The binder covers a face of the target, an insect Roadblock/LAMTOR2 domain-containing protein, where a β-strand runs beside a helix and the loop that joins them. The binder, a minibinder, lays its first strand along the target's strand and its first helix against the target's helix. Every structure and binding outcome described here is a computational prediction, not a measurement.

Target sequence: MTDDVKRFFHNIRKRVAGLNCIIITDRDGVPLMKVGDDKSLGMIMKPSFHTTFTMATEQSNKLGLGRNRNIISIYTGYQVVQMNKLPLLVTFIGTESCNIGHILALDQQIEMVLDEVKVAVTET

Starting binder: MDLKDADYVTMYIEFDKDEIDEEKADKLADLLAELMTKLMDGDGEYESSSYVEGNIITYSQEK

Predicted structure:
Amino acid sequence: MTDDVKRFFHNIRKRVAGLNCIIITDRDGVPLMKVGDDKSLGMIMKPSFHTTFTMATEQSNKLGLGRNRNIISIYTGYQVVQMNKLPLLVTFIGTESCNIGHILALDQQIEMVLDEVKVAVTET
Amino acid sequence: MDLKDADYVTMYIEFDKDEIDEEKADKLADLLAELMTKLMDGDGEYESSSYVEGNIITYSQEK
């Protein structure tokens, strides 16, 4: 992950109200980059958290529901947005007041930034 | 943050289609009920519901 990509996500984390951290993983949930508050990463960094979302998106495709674009999960104390940017997954974790709409508005900018990383990963 | 302390979750699952088959969405909801119960509270008892609006499945689970 380049310094320019990390700076881009660092700026998003600061700009979006209520956003605590951003995690970029491969499809198996292996962390490639993390930005933000490490204390938010405890339970959410566990393999079961990531495999739950991976199982849901993979089962969705097998069922014929199509390709999952994103999953927004709203819990009692926080919100999670997971964007499917194959072969990468981007996870945003924020407070219950986090501005999810702002995160979704950045979808195209995020895709453009990650396209350069996707090319580097797939050229092996 | 700890998912075990959450009383509920509401999920919005968006797909690359104009419309979603409700019977297939129900099957995904059954999987989500199992997975999210384990994630949030182990073997706790939850009530779940889901519905389809266009290309989005809305799934809810609460104690």
């Amino acid at each position: 992950m380049t310094d320019d990509v990390k700076r881009f996500f660092h700026n998003i984390r600061k700009r979006v109200a209520g956003l605590n951290c951003i995690i970029i993983t491969d499809r198996d949930g292996v962390p490639l980059m993390k930005v933000g508050d490490d204390k938010s990463l405890g339970m959410i960094m566990k393999p079961s958290f990531h495999t739950t979302f991976t199982m849901a998106t993979e089962q969705s495709n097998k069922l014929g529901l199509g390709r999952n674009r994103n999953i927004i999960s709203i819990y009692t104390g926080y919100q999670v947005v997971q964007m499917n940017k194959l072969p990468l997954l981007v996870t945003f974790i924020g407070t219950e007041s986090c501005n999810i709409g702002h995160i979704l508005a950045l979808d195209q900018q995020i895709e453009m930034v990650l396209d350069e990383v996707k090319v580097a990963v797939t050229e092996t | 943050m700890d998912l075990k302390d959450a009383d509920y979750v509401t999920m919005y699952i968006e797909f690359d289609k104009d419309e979603i088959d409700e019977e297939k969405a129900d099957k995904l909801a059954d999987l989500l009920a199992e997975l999210m119960t384990k994630l949030m509270d182990g073997d706790g008892e939850y009530e779940s519901s889901s519905y389809v609006e266009g290309n989005i499945i809305t799934y809810s689970q609460e104690k």

Each mutant is made from, and compared with, the best design so far, called the template. All mutations are in the binder.

## Mutant 1

Problem: Strand residue Y12 pairs its backbone with target I72 and rests on I72 and I74, while helix residue L35 touches target T52 and M55. What do Y12F and L35H do?

Solution: The mutant ranks about level, so the template stays. F12 keeps the same contacts, suggesting that the hydroxyl is dispensable. H35 hydrogen-bonds to target T52 and reaches T51, without a net gain.

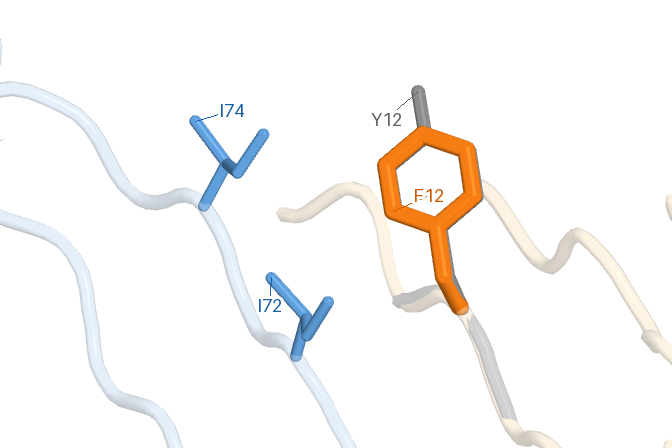
Y12F beside target I72 and I74, with the old side chain gray, the new one orange and target residues blue. These views use one predicted model apiece and draw its polar contacts as dashes; the text follows the consensus of the predictions, so the two can differ.

## Mutant 2

Problem: Loop residue L3 touches target F49, Y75 and Y78, and strand residue Y8 lies on target Y75 and T76. How do L3I and Y8F fare alongside L35H?

Solution: Predicted binding is essentially unchanged. I3 trades target Y78 for S48, F8 keeps its partners, and H35 again bonds to target T52.

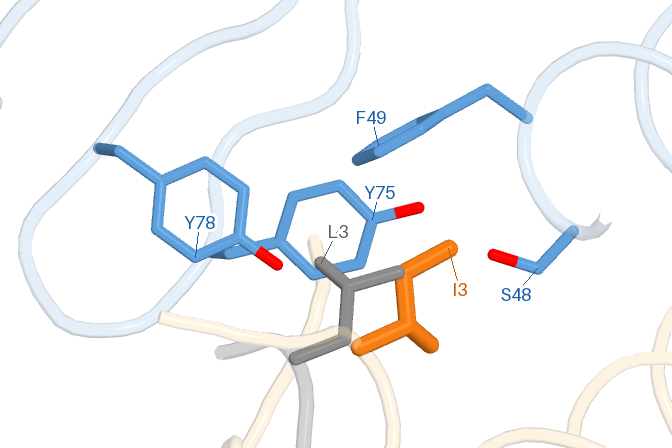
L3I with target S48, F49, Y75 and Y78.

## Mutant 3

Problem: L3I is now paired with K17V, which replaces a loop lysine that bonds to the target's G64 backbone and touches L65 and G66. What follows?

Solution: The modelled interface holds steady. I3 sits against target I44, F49 and Y75. V17 loses the hydrogen bond and only grazes the target loop, so that bond probably matters little.

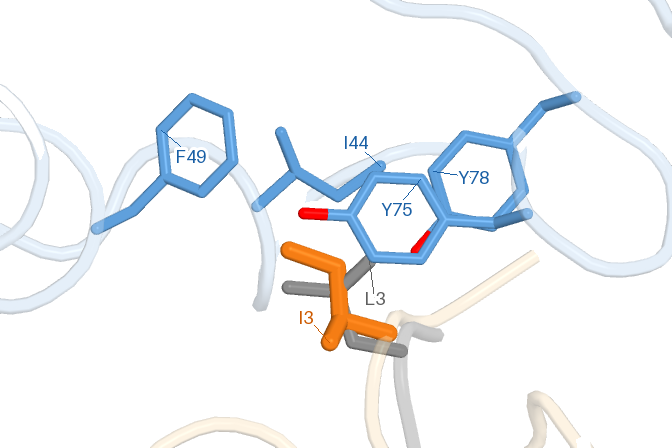
L3I with target I44, F49, Y75 and Y78.

## Mutant 4

Problem: The terminal M1 touches target S40, Y78 and I93, and loop residue I20 rests on target L65. What is the effect of M1N and I20V?

Solution: The mutant ranks higher and becomes the template. N1 has no lasting target contact and V20 hardly reaches target L65, which binder I57 now touches. These contacts do not explain the gain, and neither mutation is tested alone.

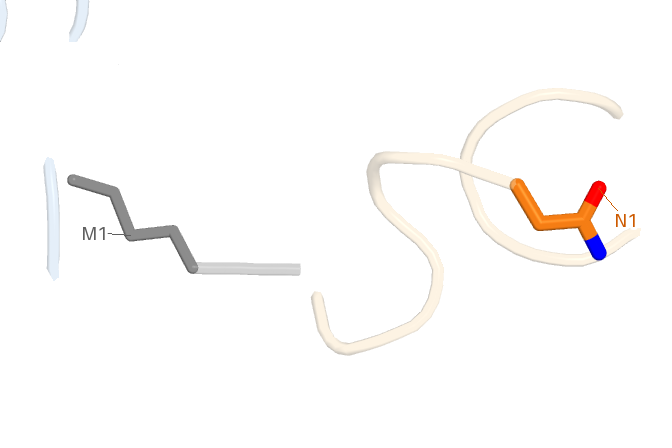
M1N, with the old binder laid onto the new pose and no target residue near enough to draw.

## Mutant 5

Problem: F15, at the end of the first strand, nestles against target S60, L65 and N68, and helix residue L32 meets target M55. What happens with F15E and L32R?

Solution: The mutant ranks far lower and is dropped. The prediction finds no reliable binding arrangement, so new contacts cannot be read. Placing charges against largely nonpolar surface is plausibly costly, though either mutation could be responsible.

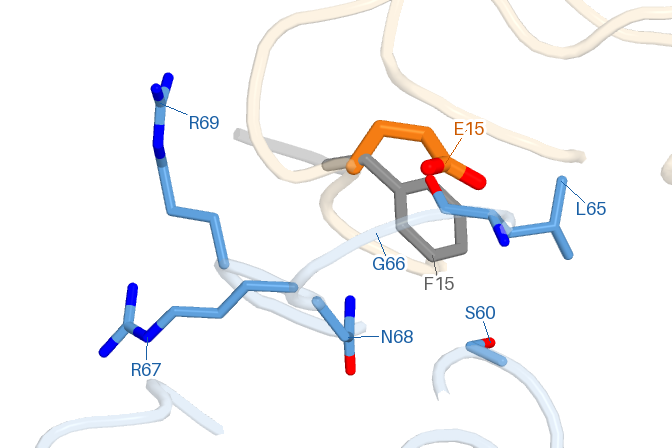
F15E, laid onto the earlier design's pose, with target S60 and L65 through R69.

## Mutant 6

Problem: L3 now touches target S48, F49 and Y75, F15 lies between the target's helix and loop, and helix residue L31 meets target M55 and Q59. How do L3I, F15Y and L31A compare?

Solution: The ranking hardly moves. Y15 keeps the ring's contacts, reaches target G66 and hydrogen-bonds to S60, while I3 adds a backbone bond to target Y78. Even the small A31 retains its partners, but binder K17 loses its contacts with target G64 and L65.

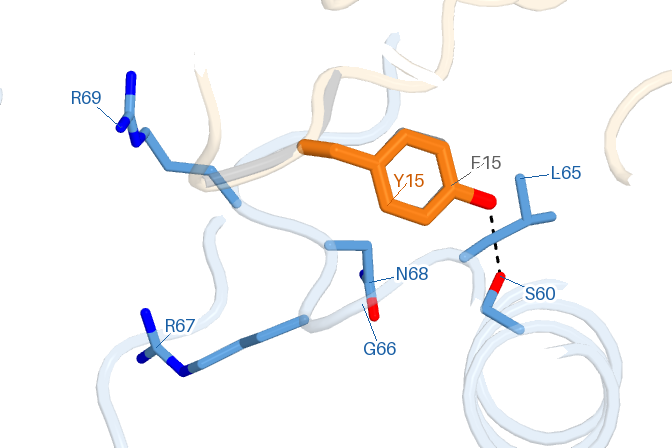
F15Y with target S60 and L65 through R69.

## Mutant 7

Problem: On the strand, M11 touches target T52 and S73, E14 forms a salt bridge with target R69, and F15 contacts target S60, L65 and N68. What do M11L, E14D and F15V do?

Solution: The modelled interface deteriorates sharply, and the template stands. L11 exchanges target T52 for I71, and V15 no longer reaches target S60. The shorter D14 keeps its backbone pairing but loses the salt bridge, and binder D16 loses its bridges to target R67 and R69. Losing both the ring and the charge pairs is a likely cause.

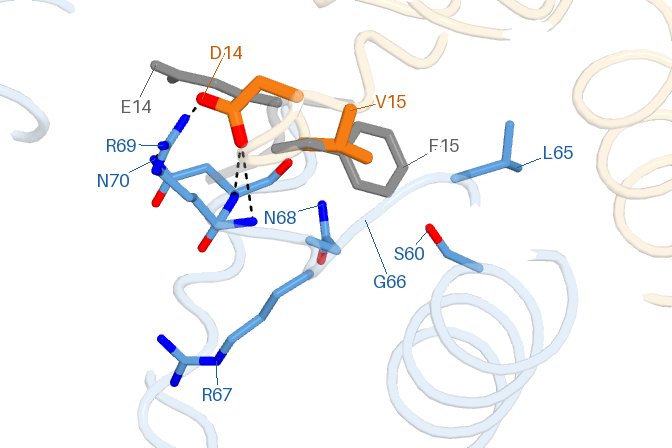
E14D and F15V with target S60 and L65 through N70.

## Mutant 8

Problem: Strand residue T10 pairs its backbone with target I74, and I13 touches target I71. Do T10I and I13L make a difference?

Solution: The mutant ranks alongside the template. Both contacts persist, presumably because backbone pairing does not need threonine and leucine is as hydrophobic as isoleucine.

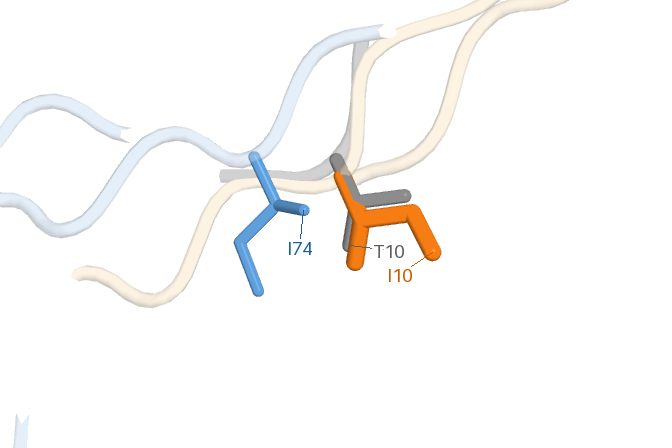
T10I with target I74.

## Mutant 9

Problem: Y12 rests on target I72 and I74, and F15 on target S60, L65 and N68. What if Y12F and F15Y are combined?

Solution: Predicted binding stays much the same. F12 behaves like the tyrosine, and Y15 again bonds to target S60. An added hydrogen bond need not help, perhaps because its partners must first shed water.

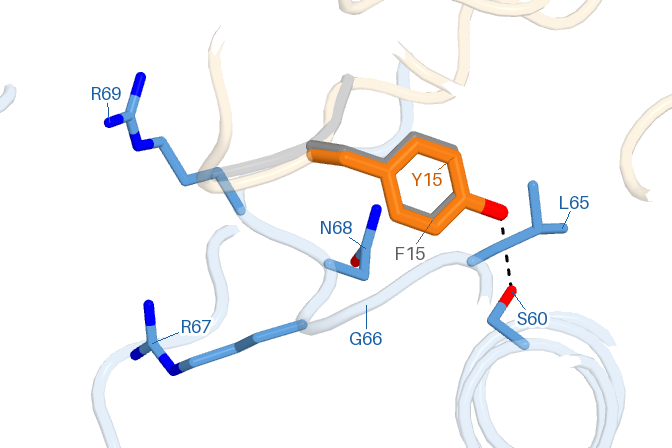
F15Y with target S60 and L65 through R69.

## Mutant 10

Problem: L3 lies by target F49 and Y75, F15 spans target S60, L65 and N68, and L35 now touches only target M55. What comes of L3I, F15L and L35R?

Solution: The combination is predicted to impair binding and is set aside. I3 reaches target I44 and Y78, and R35 bonds to target T51, T52 and the S48 backbone. However, L15 retains only target N68, and binder D16 loses its salt bridges. Since L3I appears in neutral mutants, the missing ring is a likelier cause, although R35 may contribute.

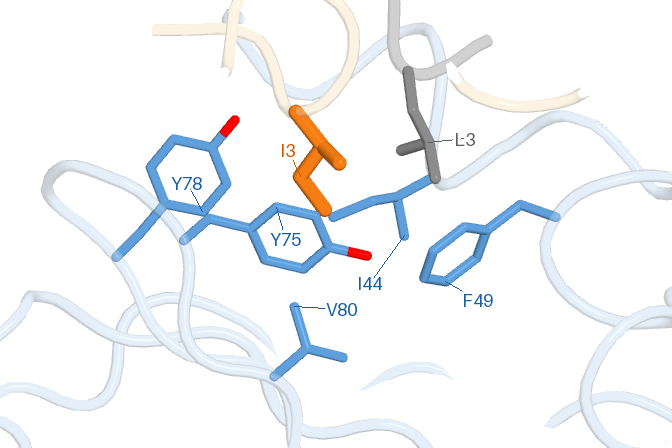
L3I, with the old binder laid onto the new pose, beside target I44, F49, Y75, Y78 and V80.

## Mutant 11

Problem: Loop residue A6 touches target Y75, F15 sits beside target S60 and L65, and L35 meets target M55. How do A6S, F15Y and L35H fare?

Solution: The modelled interface improves, making this the new template. S6 hydrogen-bonds to both the backbone and side chain of target T76, Y15 bonds to target S60, and H35 to target T52. Binder Y8 also gains a bond to the target's Y75 backbone. Each new side chain finds a hydroxyl partner, which may explain the gain. F15Y and L35H each appeared in neutral mutants, but A6S is never isolated, so the credit is shared.

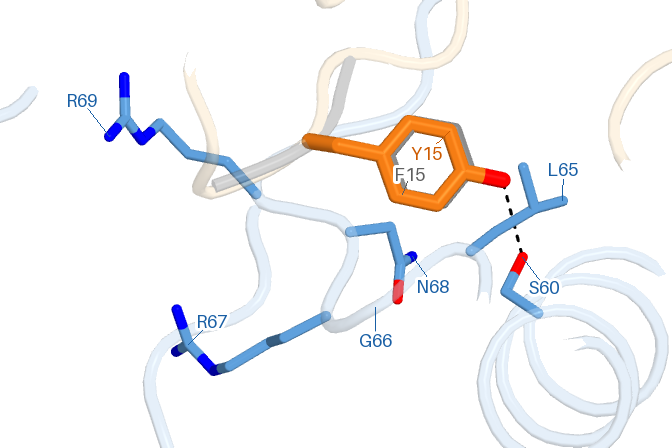
F15Y with target S60 and L65 through R69.

## Mutant 12

Problem: T10 pairs with target I74, and K17 now bonds to the target's L65 backbone. What do T10I and K17V do?

Solution: The ranking is effectively unchanged. I10 preserves the pairing and V17 merely brushes target L65 and G66, again suggesting that the lysine is expendable.

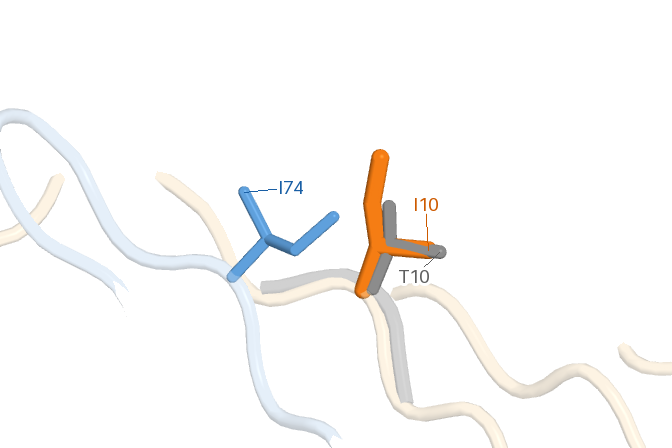
T10I with target I74.

## Mutant 13

Problem: S6 bonds to target T76, Y8 covers target I74 through T76 and bonds to the Y75 backbone, and E14 pairs its charge with target R69. What follows from S6P, Y8L and E14N?

Solution: This mutant ranks lower and is not kept. P6 touches target Y75 and Y78, and L8 touches target S73 and Y75, but neither keeps the hydrogen bonds. Uncharged N14 still bonds to target N70 yet cannot form a salt bridge, and binder L3 loses its target contacts. Any of these losses could contribute.

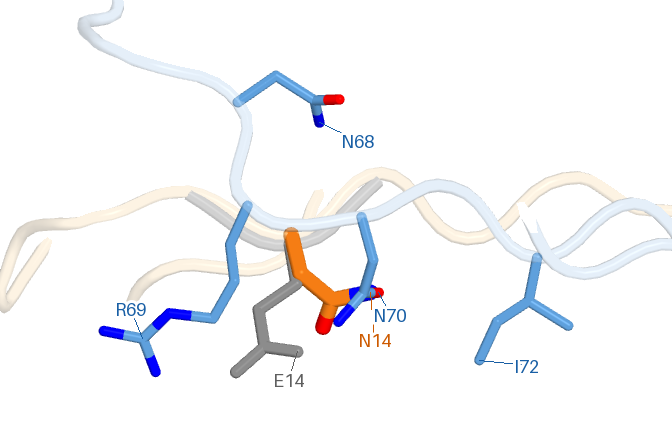
E14N with target N68, R69, N70 and I72.

## Mutant 14

Problem: Y12 lies on target I72 and I74, and I13 on target I71. How does the template respond to Y12F and I13L?

Solution: The modelled interface is neither better nor worse. Both residues keep their partners, as expected when similar side chains meet a hydrophobic strand.

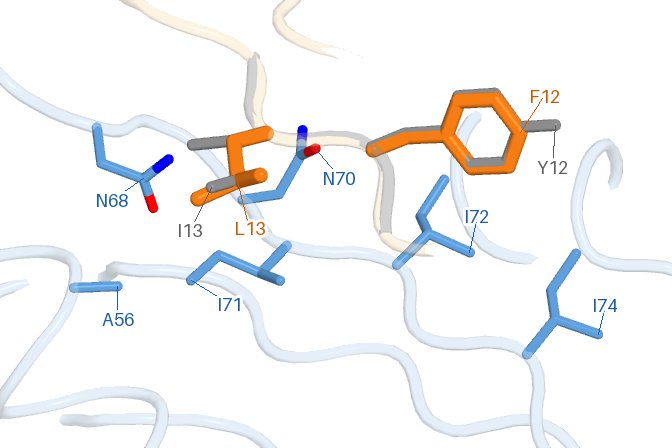
Y12F and I13L with nearby target residues, including I71, I72 and I74.

## Mutant 15

Problem: T10 and K17 bond to the target backbone at I74 and L65, while Y51, on the second strand, has no persistent target contact. What do T10I, K17V and Y51E do together?

Solution: They leave predicted binding about the same. I10 keeps the pairing, V17 loses its bond, and E51 stays off the interface, which probably explains why its charge is tolerated.

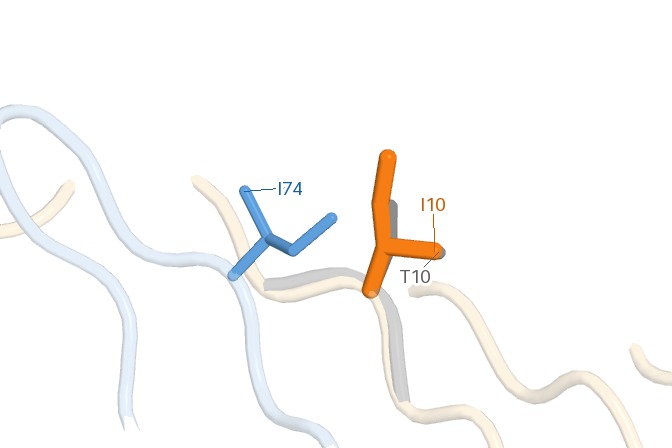
T10I with target I74.

## Mutant 16

Problem: Y8 covers target I74 through T76 and bonds to the Y75 backbone, and helix residue K27 leans on target L63. What is the effect of Y8F and K27L?

Solution: The mutant ranks on a par with the template. F8 keeps the packing without the hydrogen bond, so the ring seems to matter more than the hydroxyl. L27 takes over the contact with target L63.

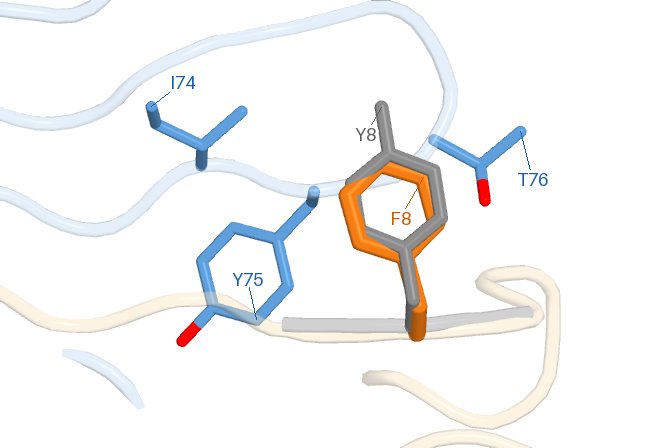
Y8F with target I74, Y75 and T76.

## Mutant 17

Problem: Loop residue D5 only skims target T76, and L32 rests on target M55. What happens with D5F and L32T?

Solution: The pair is predicted to impair binding, so the template remains. F5 finds no stable partner, and T32 still touches target M55. The contacts offer little explanation, though an exposed ring or a helix weakened by threonine could be at fault.

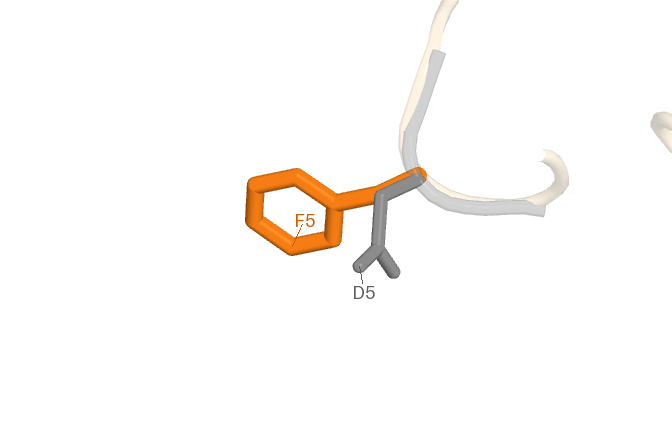
D5F, with no target residue near enough to draw.

## Mutant 18

Problem: Loop residue D7 bonds through its backbone to target T76, and helix residue M36 touches target Y75. How do D7L and M36L fare?

Solution: The ranking shows no real change. L7 keeps the backbone bond, while L36 only grazes target T52 and Y75, suggesting that neither original side chain is essential.

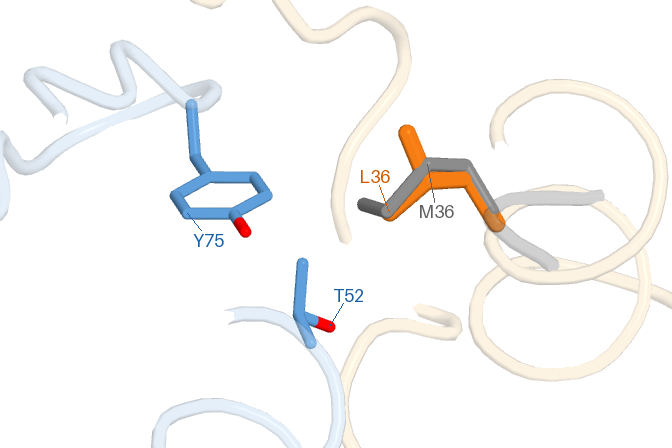
M36L with target T52 and Y75.

## What the predictions favor

The best design is mutant 11, which carries M1N, A6S, F15Y, I20V and L35H. It ranks far higher than the starting binder, and its interface is predicted with confidence.

Final binder: NDLKDSDYVTMYIEYDKDEVDEEKADKLADLLAEHMTKLMDGDGEYESSSYVEGNIITYSQEK

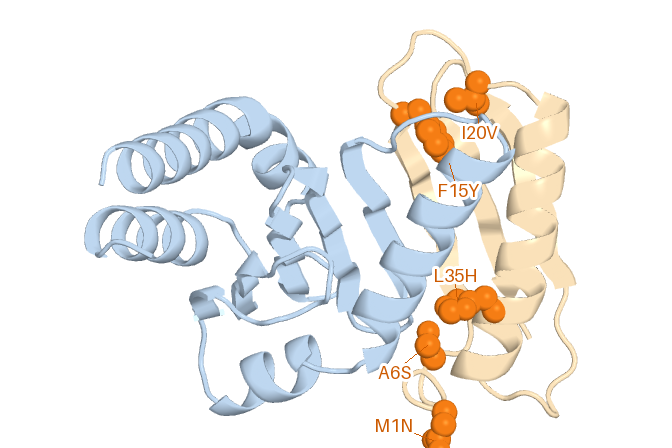
The final complex, with the target pale blue, the binder pale orange and side chains that differ from the start as orange spheres.

The predictions favor a binder that extends the target's sheet, pairing the backbones of binder positions 10, 12, 14 and 16 with target I74, I72, N70 and R67. Along this strand they favor an aromatic ring at 15 against target S60, L65 and N68, and glutamate at 14 with aspartate at 16 facing target R69 and R67. Phenylalanine and tyrosine both serve at binder positions 8 and 12, as do isoleucine and leucine at 3 and 13.

On the binder's helix, leucines at 28 and 32 cover target L63, L65 and M55. Serine at binder position 6, tyrosine at 15 and histidine at 35 are favored as a set, bonding to target T76, S60 and T52. Binder positions 7, 10, 17, 27, 31, 36 and 51 accept the replacements tried.

The changes to avoid are losing the ring at binder position 15, shortening or neutralizing E14, and putting a charged or polar residue at 32. Every mutant with one of these ranks lower, although each also carries other mutations.